# A nanobody against the strands of a DNA-binding protein

How does a protein grip a surface where oily and charged side chains lie side by side? Our target, the single-stranded DNA-binding protein of Thioalkalivibrio, poses this problem. The site is mostly β-strand, with nonpolar groups that favor burial set among lysines and arginines whose charges need water or a polar partner.

Target sequence: MAAGGDAMIYASVHGRLGADPVAGETKTGKPMVRASVAIDVTPHNAEEPVWVSLLAFGAAAEALDRAAKGEMVTAQGRMTRGRYTGRDGSLRESWTLIPDAVLTARSARPSGKRRATA

Starting nanobody: QVKLQQSGGGLVQPGGSLRLSCAASESNPIFYDRGWYRQAPGNQRELVATIDPLGETDYADSVKGRFTISRDNAKNTVYLQMNNLEPGDTAVYYCNLLDKFKKNGKKDYWGQGTQVTVSS

Here is the predicted structure of the unmutated complex.
Amino acid sequence: MAAGGDAMIYASVHGRLGADPVAGETKTGKPMVRASVAIDVTPHNAEEPVWVSLLAFGAAAEALDRAAKGEMVTAQGRMTRGRYTGRDGSLRESWTLIPDAVLTARSARPSGKRRATA
Amino acid sequence: QVKLQQSGGGLVQPGGSLRLSCAASESNPIFYDRGWYRQAPGNQRELVATIDPLGETDYADSVKGRFTISRDNAKNTVYLQMNNLEPGDTAVYYCNLLDKFKKNGKKDYWGQGTQVTVSS
């Protein structure tokens, strides 16, 4: 049976930015933006949100960069899991979505037929 | 803060192969450029290979076709596969992580170095 090495998660997330996005560039100068999104995965409960990182490139990065802390964003793309040892020696996990589409308040206006509905 | 831990290296005959590894800890490295540099005695440290967050790679001319950089995000590790090694590849190899986000400016982090010796 396959060990899951070929499997991937493609997801759409909807949540609020925990801080202003942070801009950077790839090696060739393409826009690159990262952000953290708080997602309520326990509806009806006042529980701790799940945090998902966004790492966006190109046009998706430009769209994400226009958003601000606290703003609702929707992003869809591949999910990847990062693992690393924290400063305290603990094994940490993080989840990152690399979006091929980002929707914010500034990009929510109708723009074409192929836009995903919210 | 990022900590980089290297492994691999050693002594190999010309034409042989080695694989270097560099695991990152204390921060998630998925956001950053990763790379390998090397420094032979009496020389300046030189770029060998890079891989960016999109997975785009670049190589020094002297190693193209022989070396391959790769990344395993599940293990937070980058690798340098070195094939057809030559005595001129003898050096201390350093892995590198480069933070290119504006908030910090550019900041390099370095591994401890791994000796590669190709006996002639």

Numbering runs sequentially along each chain, without an antibody scheme. All structures and binding outcomes here come from computation, and none has been measured. Each step makes one replacement in the incumbent, the best design so far.

## Where CDR1 and CDR3 meet the strands

What does F101->H do in CDR3? It is predicted to destabilize the complex severely. The binder's phenylalanine lies across target V22, A23, G24, M32 and R34, whereas the histidine variant cannot be placed with confidence. A smaller, more polar ring probably suits this largely nonpolar patch poorly.

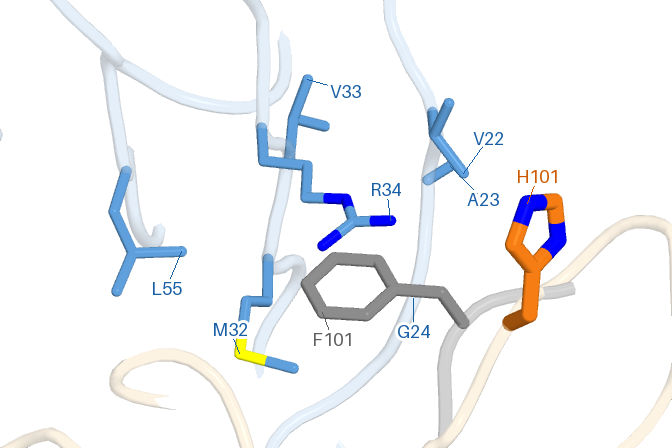
F101->H laid onto the earlier design's pose near target V22, M32 and R34, with the old side chain gray, the new one orange and target residues blue. The close-ups each come from a single predicted structure, whose polar contacts are dashed; the text goes by what most predictions agree on, which may be fewer bonds.

How does Y32->V fare in CDR1? We expect a weaker binder. Tyrosine hydrogen-bonds to target R34, while valine makes no lasting contact. Binder I30 gains target T80, among other shifts, but P53 leaves target F57 and framework N76 loses its bond to the target's R83 backbone. The cost may come from this wider rearrangement.

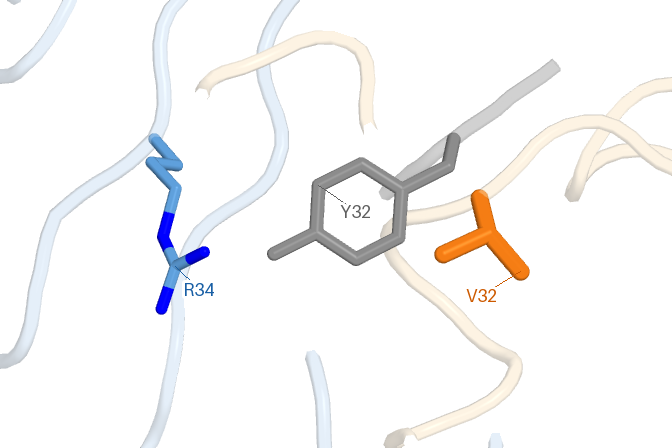
Y32->V, shown with target R34.

And F101->N? The predicted loss is large, and no reliable pose emerges. Asparagine's short amide would be unlikely to cover the surface from target V22 to M32 as the ring does.

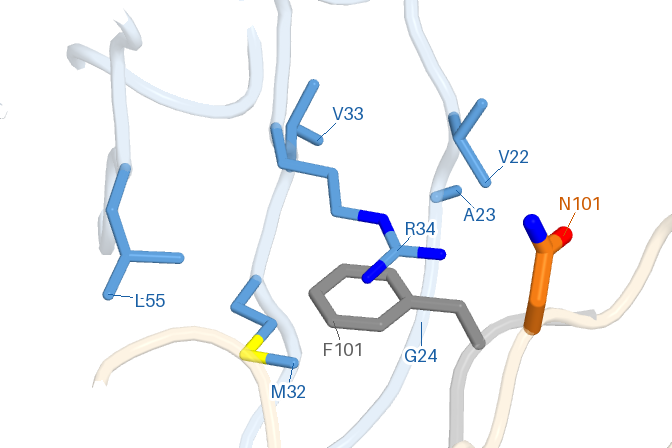
F101->N beside target V22, M32 and R34.

What follows from S27->G in CDR1? This variant is expected to be a weaker binder, and its placement is uncertain. Serine only grazes target Y84, so contacts explain little. Glycine might loosen the loop that presents binder E26 and N28.

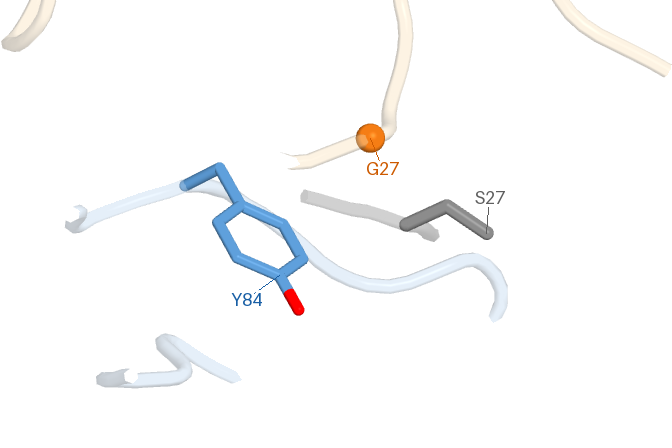
S27->G near target Y84.

Does S27->N behave differently? It too brings a predicted loss, without a dependable pose. Since both a smaller and a larger residue fall short, serine may matter more for the loop's shape than for its faint contact with target Y84.

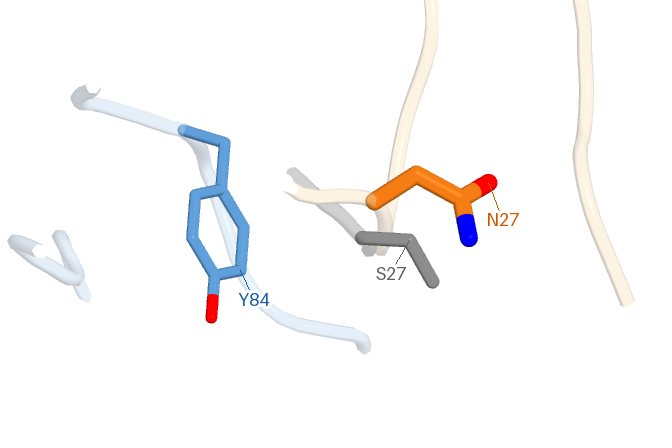
S27->N, with target Y84 drawn.

What about F31->M in CDR1? Predicted binding is essentially unchanged, so the incumbent stays. Phenylalanine rests against target R34, S53 and L55, and methionine keeps R34 and L55. Binder F101 trades target G24 for L55, and Y32 loses its hydrogen bond. A long, flexible nonpolar chain can apparently stand in for this ring, and the Y32 bond seems dispensable here.

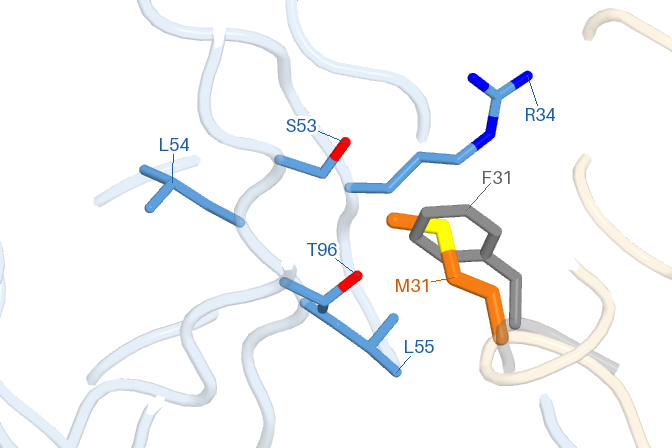
F31->M among target R34, S53 and L55.

Where does F31->V lead? It is predicted to destabilize the complex, and the model cannot settle on a pose. Valine is nonpolar but short and branched, so it probably lacks the reach toward target R34 and L55 that phenylalanine and methionine share.

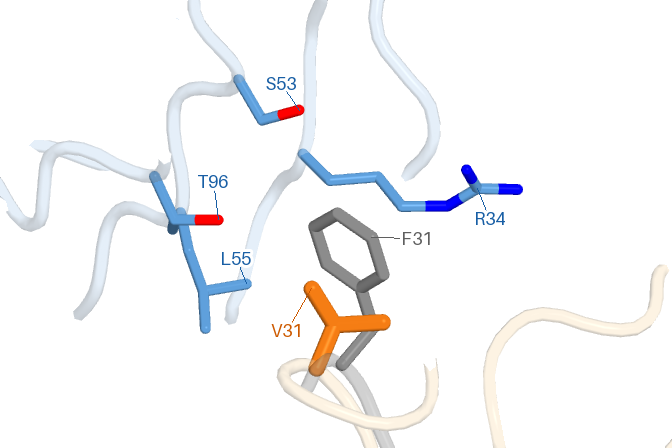
F31->V next to target R34, S53 and L55.

## CDR2 and the loops around it

Does T57->N in CDR2 make a difference? The prediction hardly moves, and the incumbent keeps T57. Neither side chain holds a steady contact with the target, so exchanging these small polar residues plausibly leaves the interface alone.

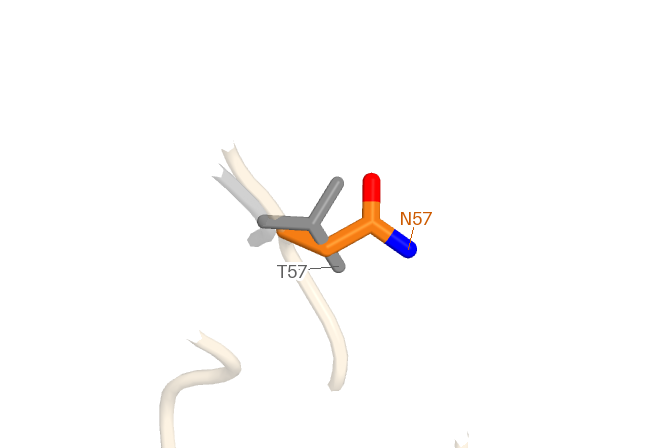
T57->N, with no target residue close enough to draw.

What happens with D52->P, also in CDR2? A weaker binder is expected. Aspartate only brushes target T26, and proline has no stable contact. Binder L54 and K100 pick up target I98 and M32, but Y32, P53 and N76 lose their holds on target R34, F57 and R83. A rigid proline directly before P53 may reshape the loop and shift the whole binder.

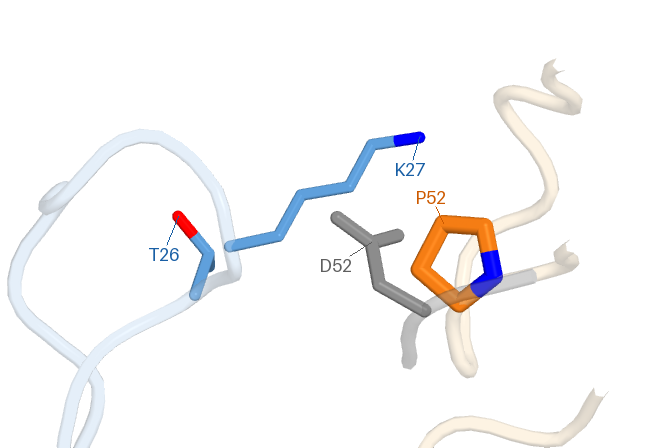
D52->P near target T26 and K27.

Back in CDR1, how is F31->N received? It is expected to be a much weaker binder, with no trustworthy pose. Asparagine offers neither the length nor the oily surface that phenylalanine sets against target L55 and R34. Lacking both may be why it fares worse than valine.

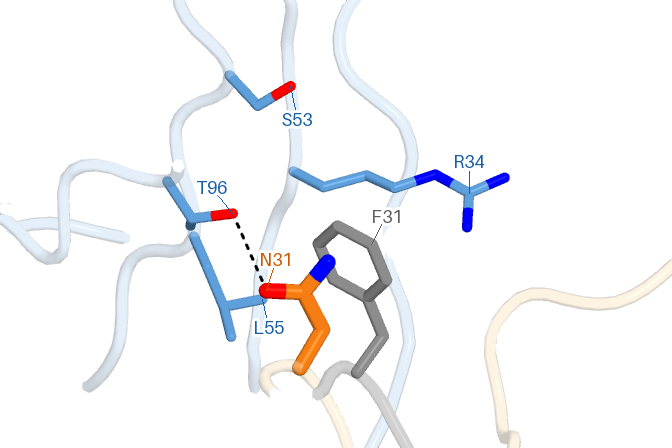
F31->N alongside target R34, S53 and L55.

What comes of N28->S in the same loop? The result is a predicted loss, and the binding geometry becomes doubtful. Asparagine leans on target Y84 while hydrogen-bonding to S94. Serine can also form hydrogen bonds, but may be too short to do both jobs.

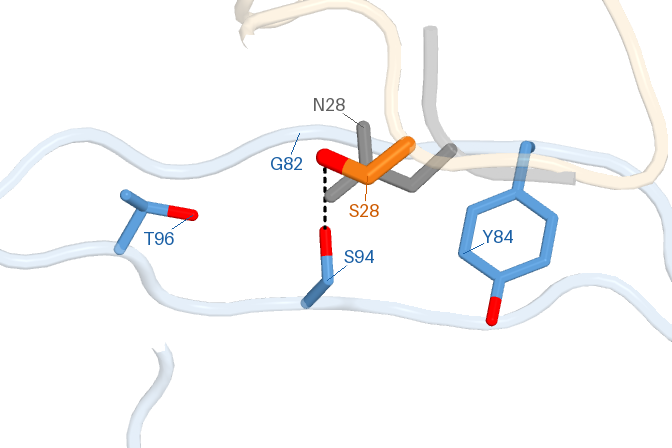
N28->S with target Y84 and S94.

How does CDR3 respond to F101->L? The replacement is predicted to destabilize the complex greatly, leaving no confident placement. Leucine is hydrophobic, so polarity alone cannot explain this position. The stretch from target V22 to G24 seems to call for a broad, flat ring, which can lie close to the exposed backbone of alanine and glycine.

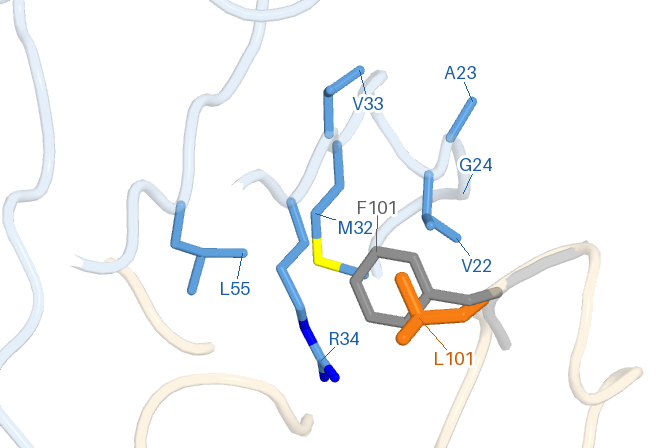
F101->L against target V22, G24 and M32.

And N28->V in CDR1? Here the predicted loss is large, and the pose is unresolved. Valine's side chain cannot replace asparagine's hydrogen bond to target S94, and its branching may strain the loop. That would fit serine, which remains polar, costing less.

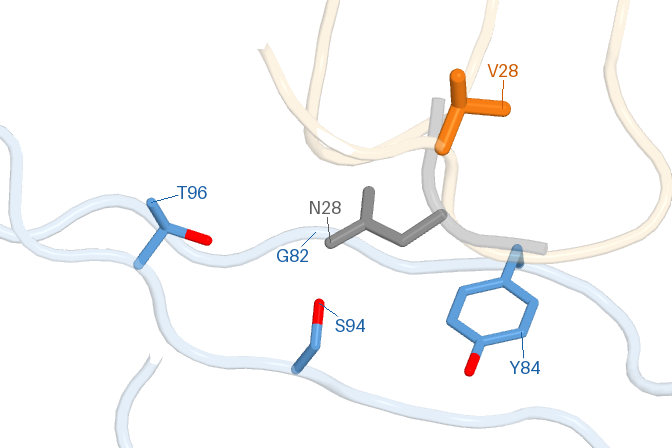
N28->V laid onto the earlier design's pose, near target Y84 and S94.

## CDR2 and CDR3 along the target's strands

What does P53->V do in CDR2? It is predicted to stabilize the complex, and the variant becomes the incumbent. Proline touches target F57, while valine touches both F57 and M32. Binder L54 also gains target T26 and F101 gains L55, although Y32 and K100 lose their hydrogen bonds to target R34 and the T26 backbone. Fuller nonpolar packing, perhaps helped by a freer backbone, appears to outweigh those bonds.

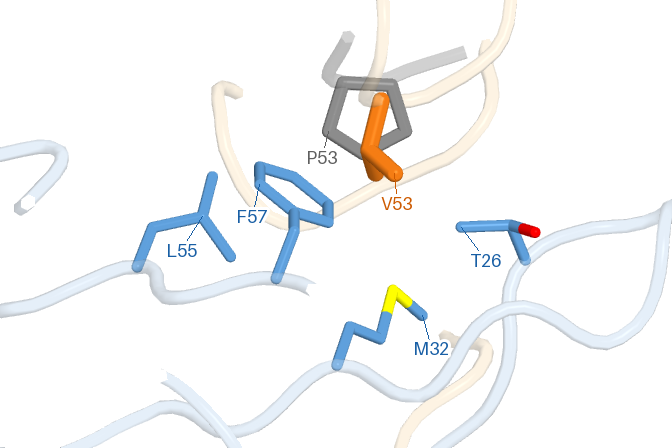
P53->V among target T26, M32, L55 and F57.

With V53 in place, how does F101->I fare? We expect a far weaker binder, and its pose cannot be pinned down. The incumbent's ring now covers target V33 and L55 as well as V22, A23, G24, M32 and R34. Like leucine, isoleucine is oily but not flat, which again suggests that shape matters along with hydrophobicity.

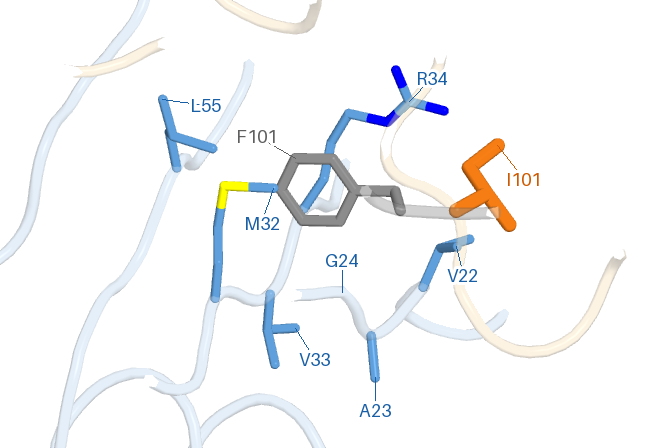
F101->I beside target V22, M32, V33 and L55.

What about its neighbor, with K100->R? The predicted gain is large, and R100 joins V53 in the incumbent. Lysine only skims target G24 through K27 and M32, whereas arginine settles against T26 and K27. Both carry a positive charge, so the benefit probably comes from arginine's longer reach and broad, flat guanidinium group.

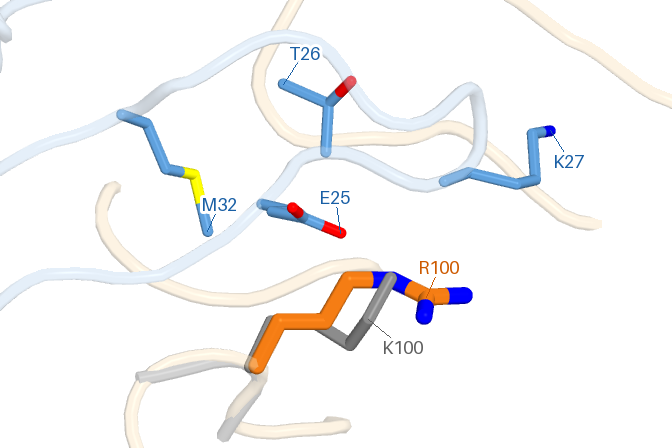
K100->R with target E25, T26, K27 and M32.

Does L54->E in CDR2 change matters? Predicted binding stays about level, and the incumbent retains leucine. Leucine contacts target T26 and F57. Glutamate keeps F57 and gives up T26 for a salt bridge with target K30. The new charge pair may only just repay the lost packing and the cost of shedding water.

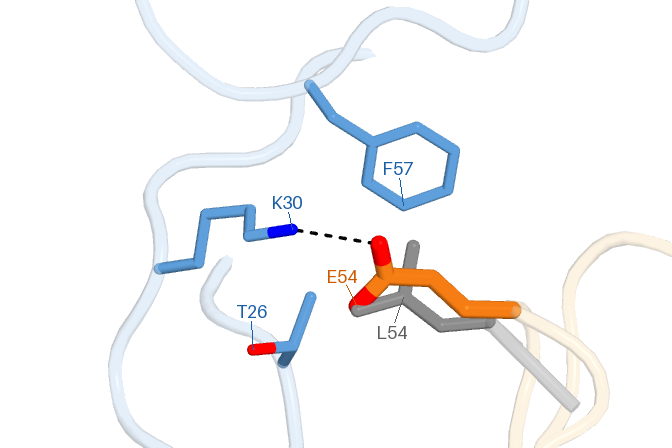
L54->E near target T26, K30 and F57.

What is the effect of G55->D, next along the loop? There is no clear predicted gain or loss, so G55 stays. Neither residue engages the target steadily. Binder D52 forms a salt bridge with target K27, but this brings no evident benefit, perhaps because water competes for both charges.

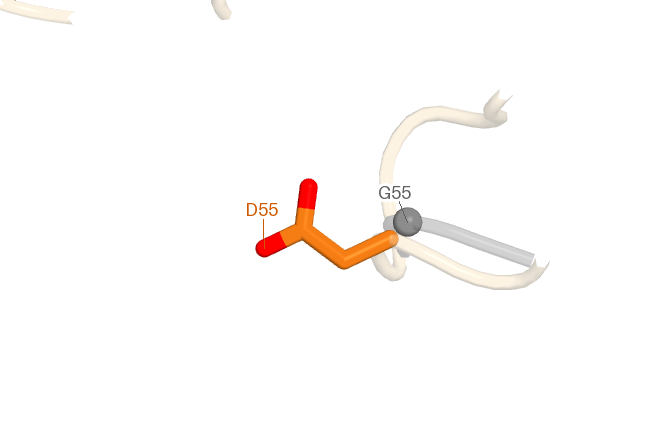
G55->D, with no target residue near enough to be shown.

## The interface as a whole

The best design carries P53->V/K100->R and is expected to be a much stronger binder than the start, though its modelled interface is only moderately certain.

Its sequence is: QVKLQQSGGGLVQPGGSLRLSCAASESNPIFYDRGWYRQAPGNQRELVATIDVLGETDYADSVKGRFTISRDNAKNTVYLQMNNLEPGDTAVYYCNLLDRFKKNGKKDYWGQGTQVTVSS

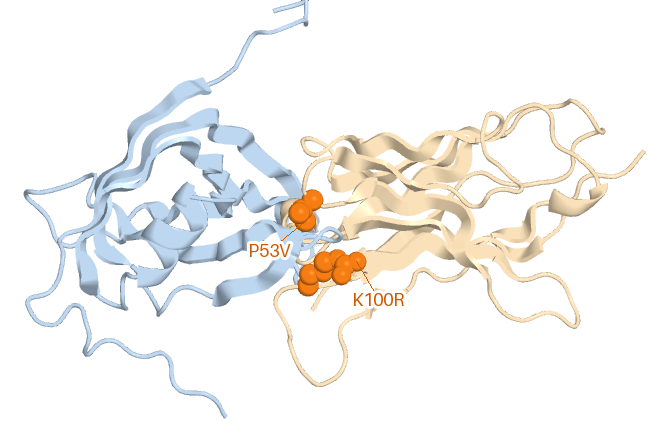
The whole final complex, with the target pale blue, the binder pale orange and the side chains that differ from the start as orange spheres.

So what does this target want? The predictions favor a nonpolar center with polar attachments around it. Binder position 101 calls for phenylalanine, spread over target V22 to G24, M32 to R34 and L55; histidine, asparagine, leucine and isoleucine all bring large predicted losses. Position 31 needs a large nonpolar side chain, phenylalanine or methionine, against target R34 and L55. Valine is preferred to proline at 53, beside target F57, and arginine to lysine at 100, along target T26 and K27.

Around that center, the predictions favor keeping binder N28 for its hydrogen bond to target S94, together with S27, Y32 and D52, which may support the shape of the loops. Binder E26 and N76 bond to the target backbone at T85 and R83, but neither has been varied. Positions 54, 55 and 57 tolerate the polar replacements tried, and the added salt bridges offer no clear predicted gain. The changes to avoid are shrinking the side chains at 31 and 101, giving up the amide at 28, and putting proline at 52.